# Designing a minibinder against a DUF1289 protein

The target is a DUF1289 domain-containing protein from Gammaproteobacteria.

Target sequence: MKPNATTAMEQLIEEVRFTIPFELPVSDLCSGICNGCSKKLIDFLDIEIGDWEQRLQQGEKPGLGDIEKLAKTSRKIYRVLQKNKLV

Starting binder sequence: MSEELIKRLGELAKNGAPYEEQLSVAKELVETIEFSENQKKKAEEALKELEELIEKGEKTDEATDIIEYLYGAAQLSIFLNENN

A model of the two together, with the target as the first chain:
């Protein structure tokens, strides 16, 4: 393991993918106004993570702001999913 | 608490503060944050390597890499702790 920002971001992404239920069926997500917001948030996070996975694979080095943003966004989204009883 | 320390480390790193100051904040962060056993071991190994680089006067890309790793590890650990 090389201790650098890329390793840190890869580990964060791995854990977010383990923690956030990206594979919930639409029927579970589209049962009300709050559940509609949850799908939008999950889809946003899925796109963001996919973008970073591609950028990391291409050798792009993340900055500290990128790590902070992903971590905080993931925590905020998790809290919403928790409130909506999806996690 | 630990969020304040993370913010301070990020600011020190962005501003290019002396690595001794960054190390001091990073040590307190590792002592304060609840890491898993595996993450704690990795963080302590990184701190030891950073101390050695600073003592040798090697304050180049390697020291910066370690600080950035420790920052990210701290953010990850807070994410994990809030989601339990």
């Amino acid at each position: 393991m090389k201790p650098n920002a890329t390793t840190a971001m890869e580990q964060l992404i791995e854990e977010v993918r383990f923690t956030i239920p990206f594979e919930l069926p639409v029927s579970d997500l589209c049962s009300g106004i709050c559940n509609g917001c949850s799908k939008k948030l999950i889809d946003f996070l899925d796109i963001e993570i996919g973008d970073w996975e591609q950028r990391l694979q291409q050798g792009e080095k993340p900055g500290l702001g990128d790590i902070e943003k992903l971590a905080k966004t993931s925590r905020k989204i998790y809290r919403v999913l928790q409130k909506n009883k999806l996690v | 608490m630990s969020e304040e320390l993370i913010k301070r480390l990020g600011e020190l790193a962005k501003n290019g503060a002396p690595y001794e100051e960054q190390l001091s904040v990073a040590k307190e962060l590792v002592e304060t944050i609840e890491f898993s056993e595996n993450q704690k071991k990795k963080a302590e190994e990184a701190l030891k390597e950073l101390e050695e680089l600073i003592e040798k006067g090697e304050k180049t890309d390697e020291a910066t890499d370690i600080i950035e790793y420790l920052y990210g590890a701290a953010q990850l650990s807070i994410f994990l702790n809030e989601n339990n």

All structures and effects on binding described here are a prediction model's presumably sensible guesses, and none has been measured.

## The binder's fourth helix

Trial 1 makes Y69Q in the starting design, which is the first template. The binder's Tyr69, in helix 4, lies against Met1, Pro3, Asn4 and Thr7 at the target's N-terminus. The variant scores far below the template and is dropped. The model can no longer place the binder reliably, so there are no new contacts to inspect. Presumably the narrow, flexible glutamine cannot replace the broad surface that tyrosine offers this stretch of the target.

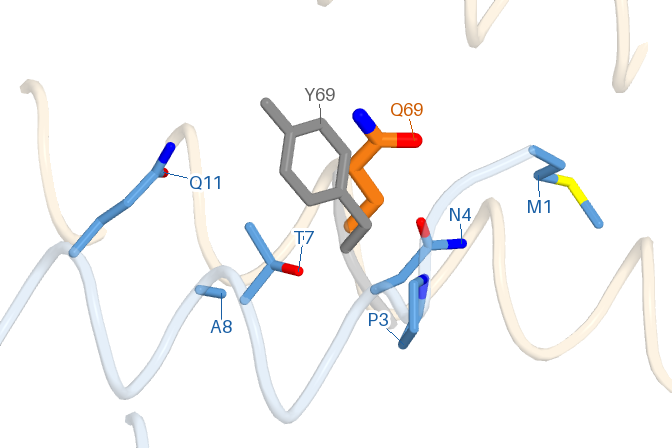
Y69Q is shown with the old side chain in gray, the new one in orange, and target residues Met1, Pro3, Asn4, Thr7, Ala8 and Gln11 in blue. The close-ups each come from a single predicted structure, whose polar contacts are dashed; only those that persist from model to model count as bonds in the text.

Trial 2 is Y71F+I78L, further along the same helix. Tyr71 rests on the target's Leu64 and Glu68, and Ile78 on the target's Arg75. The predicted effect is positive, and this design becomes the template. Phe71 keeps the partners that tyrosine had, while Leu78 only grazes Arg75. The hydroxyl at position 71 therefore looks dispensable, and a plain phenyl ring may suit the nonpolar Leu64 better. Since the substitutions arrive together, neither can take the credit.

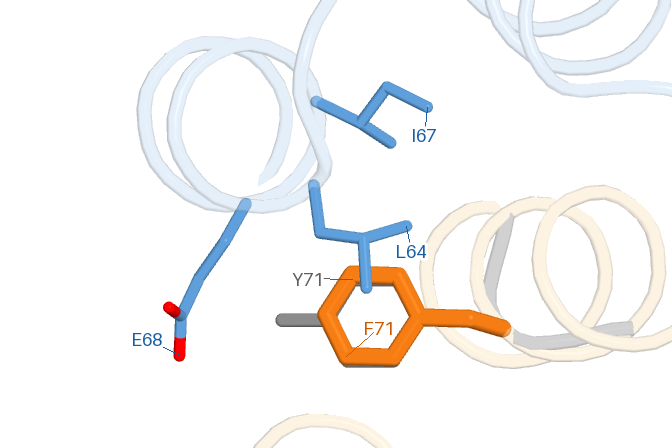
Y71F is shown beside target residues Leu64, Ile67 and Glu68.

Trial 3 introduces N83K at the end of helix 4, where Asn83 touches only the target's Tyr78. The substitution is predicted to boost binding and is carried forward. Lys83 still meets Tyr78, but also forms a salt bridge with the target's Glu15 and lies against its Thr19, making a hydrogen bond there. Nearby, the binder's Leu78 settles onto target Arg75, and its Glu82 onto target Tyr78 and Arg79. A long, positively charged side chain probably reaches polar partners that asparagine is too short to use.

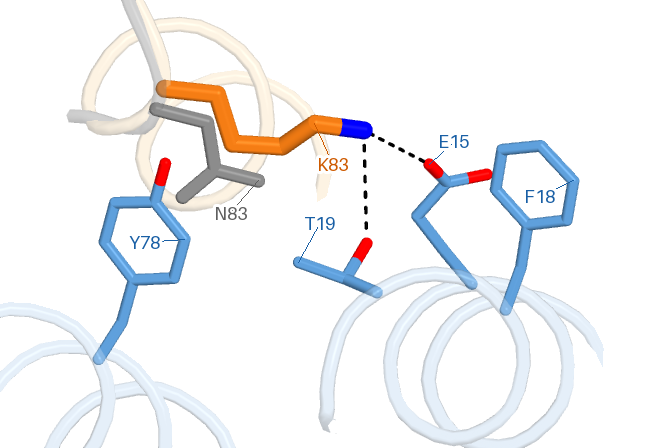
N83K is shown with target residues Glu15, Phe18, Thr19 and Tyr78.

In trial 4, L78F puts an aromatic ring in place of the binder leucine that leans on the target's Arg75. The modelled interaction gets weaker, so leucine stays. Phe78 also touches Arg75, but the binder's Glu82 loses contact with the target's Tyr78. Rings can stack favorably on arginine, yet this one gains no new partner, and its bulk may nudge the end of the helix out of position.

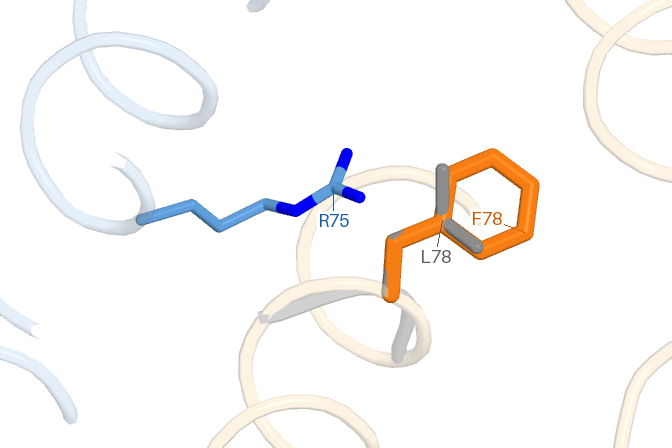
L78F is shown next to the target's Arg75.

Trial 5 is Q75L, in the middle of helix 4, where Gln75 sits against the target's Ile67, Glu68 and Ala71. It scores about level with the template and is not adopted. Leu75 touches the same residues, and a salt bridge appears between binder Glu82 and target Arg75. One might expect leucine to do well beside isoleucine and alanine, but glutamine seems to fill this space just as adequately.

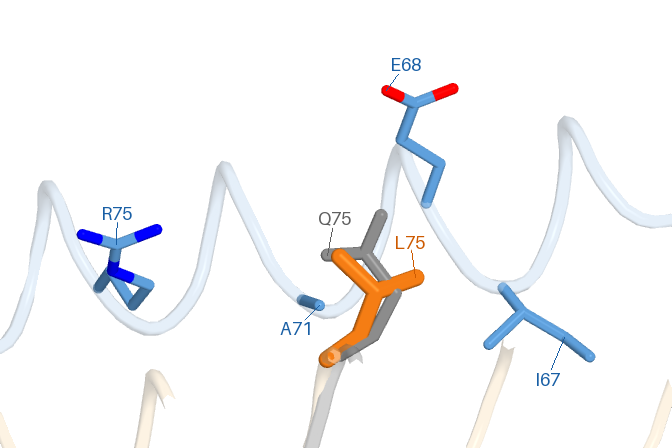
Q75L is shown among target residues Ile67, Glu68, Ala71 and Arg75.

## The binder's aromatic residues, Glu68 and their surroundings

Trial 6 combines Y69F+F71L. In the current template, the binder's Tyr69 covers target Pro3, Asn4, Thr7 and Ala8, and its Phe71 meets target Leu64 and Glu68. By the score, the pair is far inferior, and the template stands. Phe69 keeps the tyrosine's partners and adds Met1, whereas Leu71 reaches only Leu64. The binder's Gln75 also parts from target Ala71, and its Glu82 from target Tyr78. Losing the ring at 71 may unsettle the helix, or the hydroxyl at 69 may matter in a way the contacts do not show. This trial cannot separate those explanations.

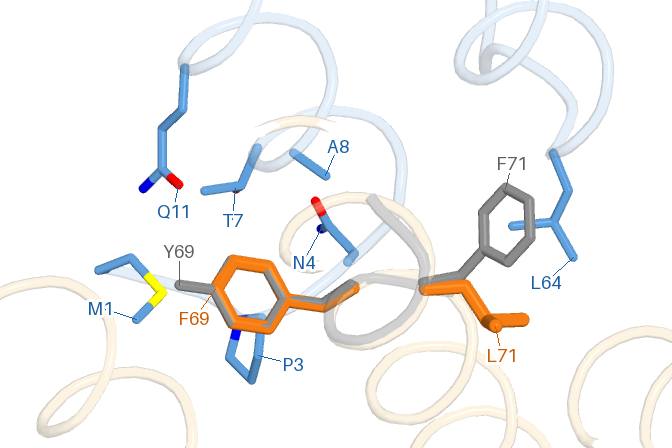
Y69F+F71L is shown with target residues including Met1, Pro3, Asn4, Thr7, Ala8 and Leu64.

Trial 7 makes E68F. The binder's own Glu68, in helix 4, lies against the target's Ala5 and Leu64 and forms a salt bridge with its Lys61. The predicted effect is strongly negative, and glutamate is retained. Phe68 still touches Ala5 and Leu64, and the binder's Phe71 picks up target Ile67, but the salt bridge is gone. Extra hydrophobic surface apparently does not compensate for the lost charge pair, and the ring may also be an awkward fit.

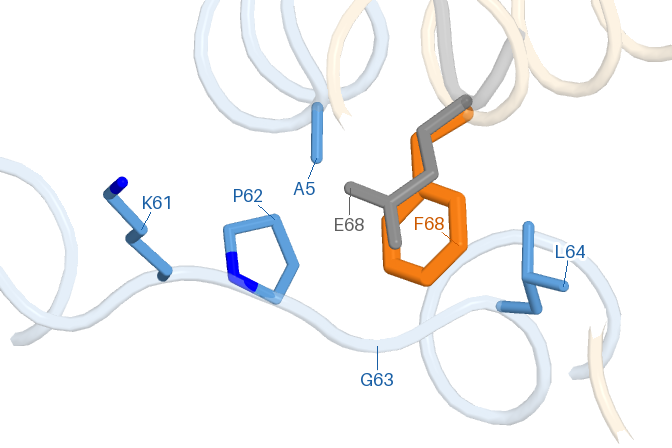
E68F in the binder is shown with target residues Ala5, Lys61, Pro62, Gly63 and Leu64.

Trial 8 is L78R+F79W. The binder's Leu78 touches target Arg75, while its Phe79 nestles between target helices, among Glu15, Val16, Thr19, Ser74 and Arg75. The modelled interaction gets much weaker, and neither substitution is kept. Arg78 brings a positive charge close to that of Arg75. Trp79 keeps the old partners and extends to the target's Ile20 and Tyr78. Elsewhere, binder Glu62 gains a salt bridge with target Lys2, but the binder's Ile66, Gln75 and Leu76 lose target Pro3, Glu68 and Gln11, respectively. Charge repulsion, an oversized ring shifting the helix, or both could be responsible.

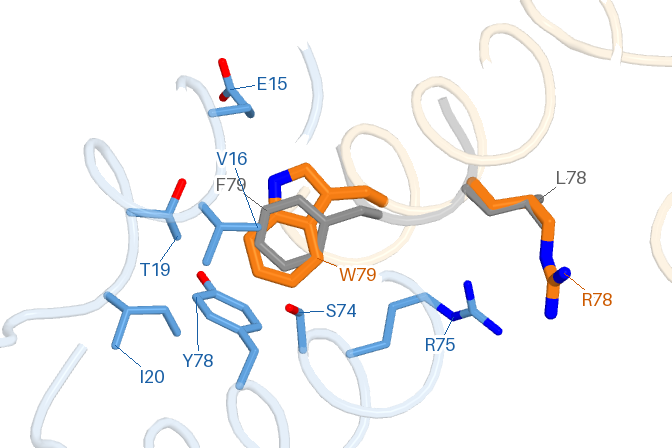
L78R+F79W is shown with target residues Glu15, Val16, Thr19, Ile20, Ser74, Arg75 and Tyr78.

With E68P, trial 9 returns to the binder glutamate that pairs with target Lys61 and touches Ala5 and Leu64. This is predicted to diminish binding sharply, so the template is unchanged. Pro68 stays against Ala5 and Leu64 but cannot form the salt bridge, and the target's Pro3 now meets the binder's Ala46 instead of Ile66. The missing charge is a likely cause, as with phenylalanine. Proline also lacks the backbone NH needed for helical hydrogen bonding and may distort helix 4.

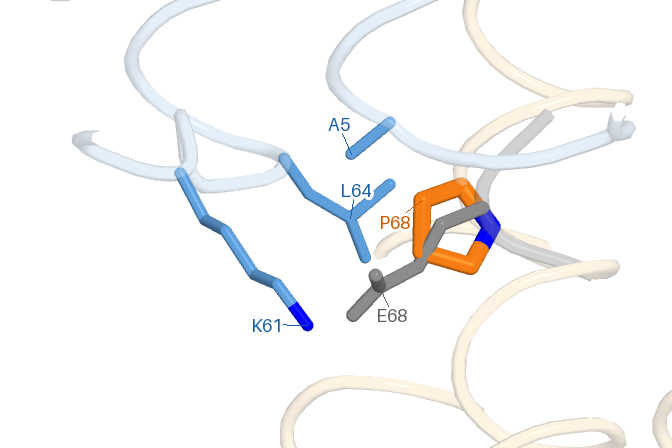
E68P in the binder is shown beside target residues Ala5, Lys61 and Leu64.

Trial 10 moves to helix 3 with A46S, at an alanine that only brushes the target's Pro3. The predicted effect is essentially neutral, and alanine remains. Ser46 makes the same glancing contact, so the added hydroxyl probably has little to gain or disturb at this edge of the interface.

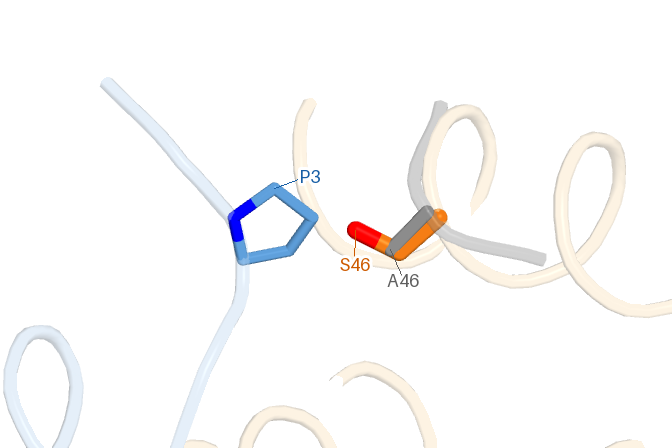
A46S is shown near the target's Pro3.

Trial 11 joins two helix 4 substitutions, E68D+L76Y. The binder's Glu68 has its salt bridge to target Lys61 and its contacts with Ala5 and Leu64, and Leu76 fits against the target's Gln11, Leu12 and Glu15. The result scores far below the template and is discarded. The model finds no trustworthy arrangement of the complex, so contacts cannot explain the drop. Aspartate keeps the charge but is one carbon shorter and might fall short of Lys61, while tyrosine might be too large for the leucine's place.

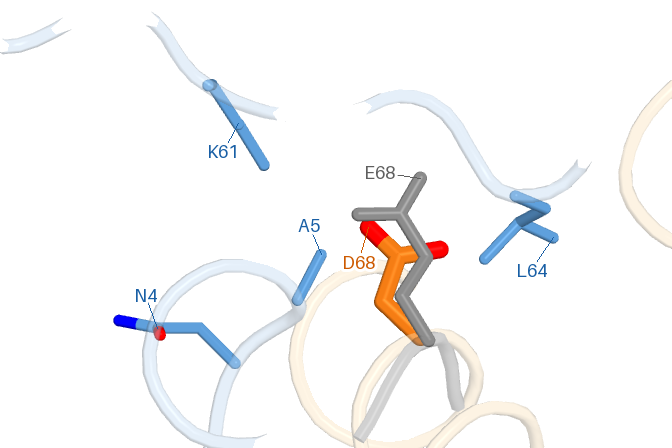
E68D in the binder is shown with target residues Asn4, Ala5, Lys61 and Leu64.

## Around the target's Glu15 and Thr19

Trial 12 tries K83R. The binder's Lys83 pairs with target Glu15, hydrogen bonds to Thr19, and lies along Thr19 and Tyr78. The modelled interaction is about as strong as before, and the template keeps lysine. Arg83 preserves the interactions with Thr19 and Tyr78 but makes no salt bridge to Glu15. This suggests that the gain in trial 3 owes more to reaching Thr19, or to positive charge in the general area, than to that particular ion pair.

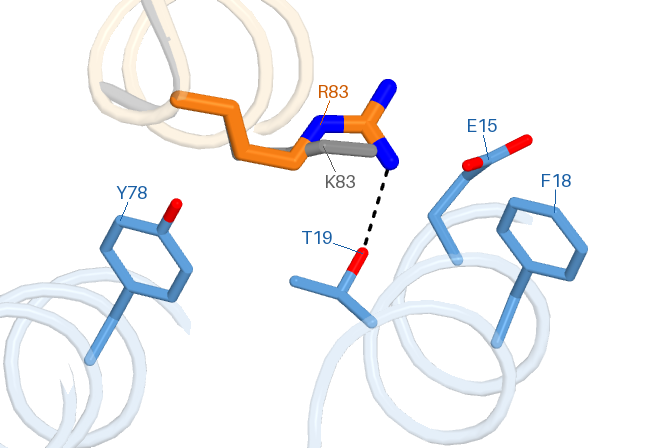
K83R is shown with target residues Glu15, Phe18, Thr19 and Tyr78.

Trial 13 makes L80K about one helical turn away, where the binder's Leu80 rests against the target's Glu15. The variant is superior by the score and becomes the template. Lys80 lies against the same glutamate without a modelled salt bridge, so the contacts alone do not account for the improvement. A plausible reading is that the lysine's carbon chain preserves the packing, while its charged tip suits an acidic neighbor better than leucine does.

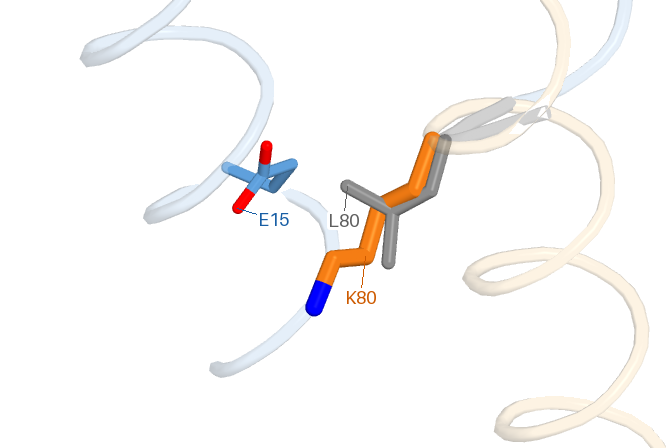
L80K is shown beside the target's Glu15.

## Around the target's N-terminus and Lys61

In trial 14 the substitution is K42R, at a helix 3 lysine that touches the target's Met1. Predicted binding hardly changes, and the substitution is not carried forward. Arg42 touches Met1 as well. Either long side chain seems able to supply this contact, and the guanidinium group finds no additional partner.

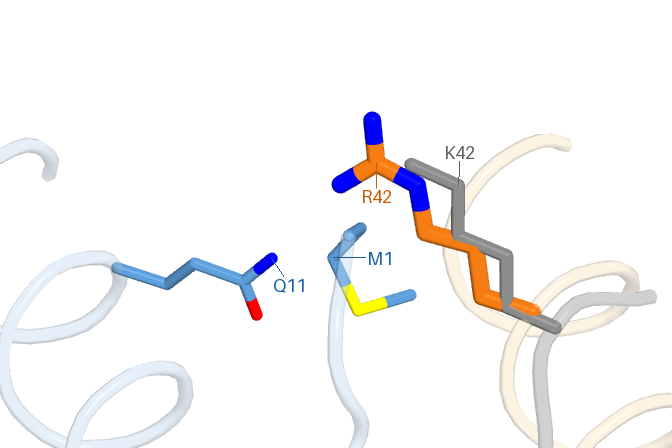
K42R is shown with target residues Met1 and Gln11.

Trial 15 is K14E+D65N. The binder's Lys14, in helix 1, has no consistent contact with the target. Its Asp65, in helix 4, touches target Asn4 and forms a salt bridge with Lys61. The pair scores below the template and is set aside. Glu14 just skims the target's Leu64 and Gly65, and Asn65 keeps Asn4 but loses the bridge to Lys61. A new salt bridge appears between binder Glu49 and target Lys2. Removing a negative charge beside Lys61 is a likely cost, in keeping with the results at binder position 68, although the charge reversal at 14 could contribute too.

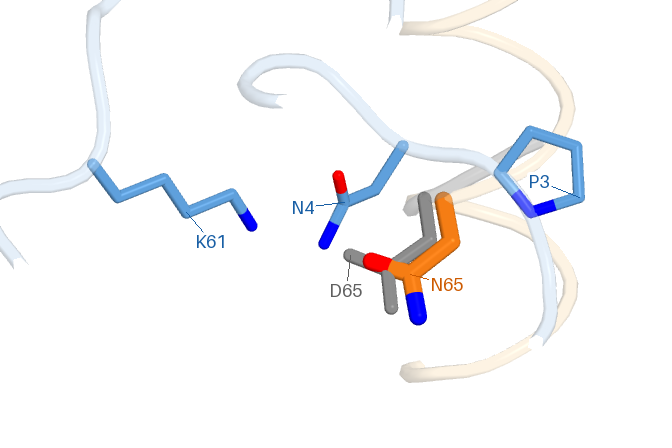
D65N is shown with target residues Pro3, Asn4 and Lys61.

Trial 16 tests E68T, putting a small polar residue in place of the binder glutamate that contacts target Ala5, Leu64 and Lys61. The predicted effect is negative, though milder than with phenylalanine or proline, and glutamate stays. Thr68 holds on to Ala5 and Leu64 without the salt bridge. The binder's Lys14 now touches target Leu64 and pairs with target Glu68, and its Ala46 meets target Pro3. Meanwhile, binder Glu3 loses its salt bridge to target Arg75, and binder Gln75 comes away from target Ile67 and Glu68. The binder appears to shift once this link to Lys61 is removed.

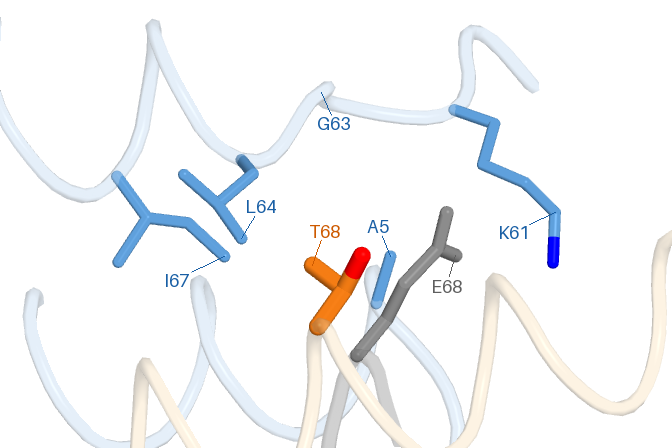
E68T in the binder is shown with target residues Ala5, Lys61, Gly63, Leu64 and Ile67.

## The interface as a whole

The best design is the template from trial 13, which carries Y71F+I78L+L80K+N83K. It scores far above the starting design, and its interface is predicted with confidence.

Final sequence: MSEELIKRLGELAKNGAPYEEQLSVAKELVETIEFSENQKKKAEEALKELEELIEKGEKTDEATDIIEYLFGAAQLSLFKNEKN

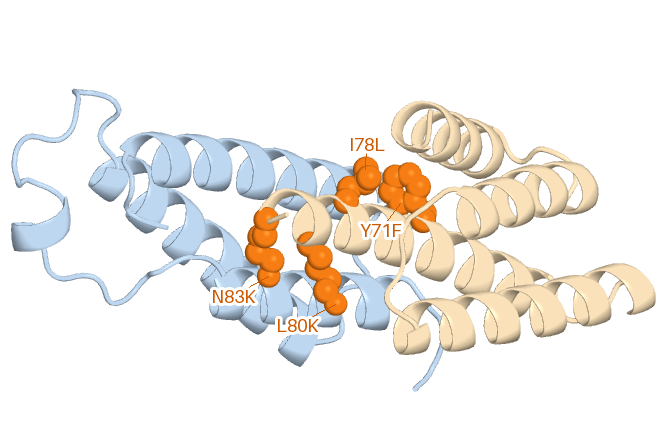
The final complex is shown with the target in pale blue, the binder in pale orange, and the side chains changed by Y71F+I78L+L80K+N83K as orange spheres.

The predictions favor a binder that lays helix 4 across the target, with an acidic start, a largely aromatic and aliphatic middle, and basic residues near its end. Asp65 and Glu68 should face the target's Lys61. The evidence is firmest for Glu68, where each lone replacement loses the salt bridge and weakens predicted binding despite keeping the local packing.

In the middle, the model favors Tyr69 against the target's N-terminus, Phe71 on its Leu64, Leu76 beside its Leu12, and Phe79 between its helices. The preferences at 71, 76 and 79 come only from paired substitutions and are less certain. At position 78, leucine is preferred to phenylalanine beside the target's Arg75. Near the target's Glu15 and Thr19, long, positively charged side chains fare best, with lysine at 80 and either lysine or arginine at 83. Binder positions 42, 46 and 75 tolerate the substitutions tried without benefiting from them.

The predictions argue most clearly against glutamine at 69 and uncharged residues at 68. More tentatively, they also discourage neutralizing Asp65, removing the ring at 71, enlarging Leu76 or Phe79, and placing a positive charge next to the target's Arg75.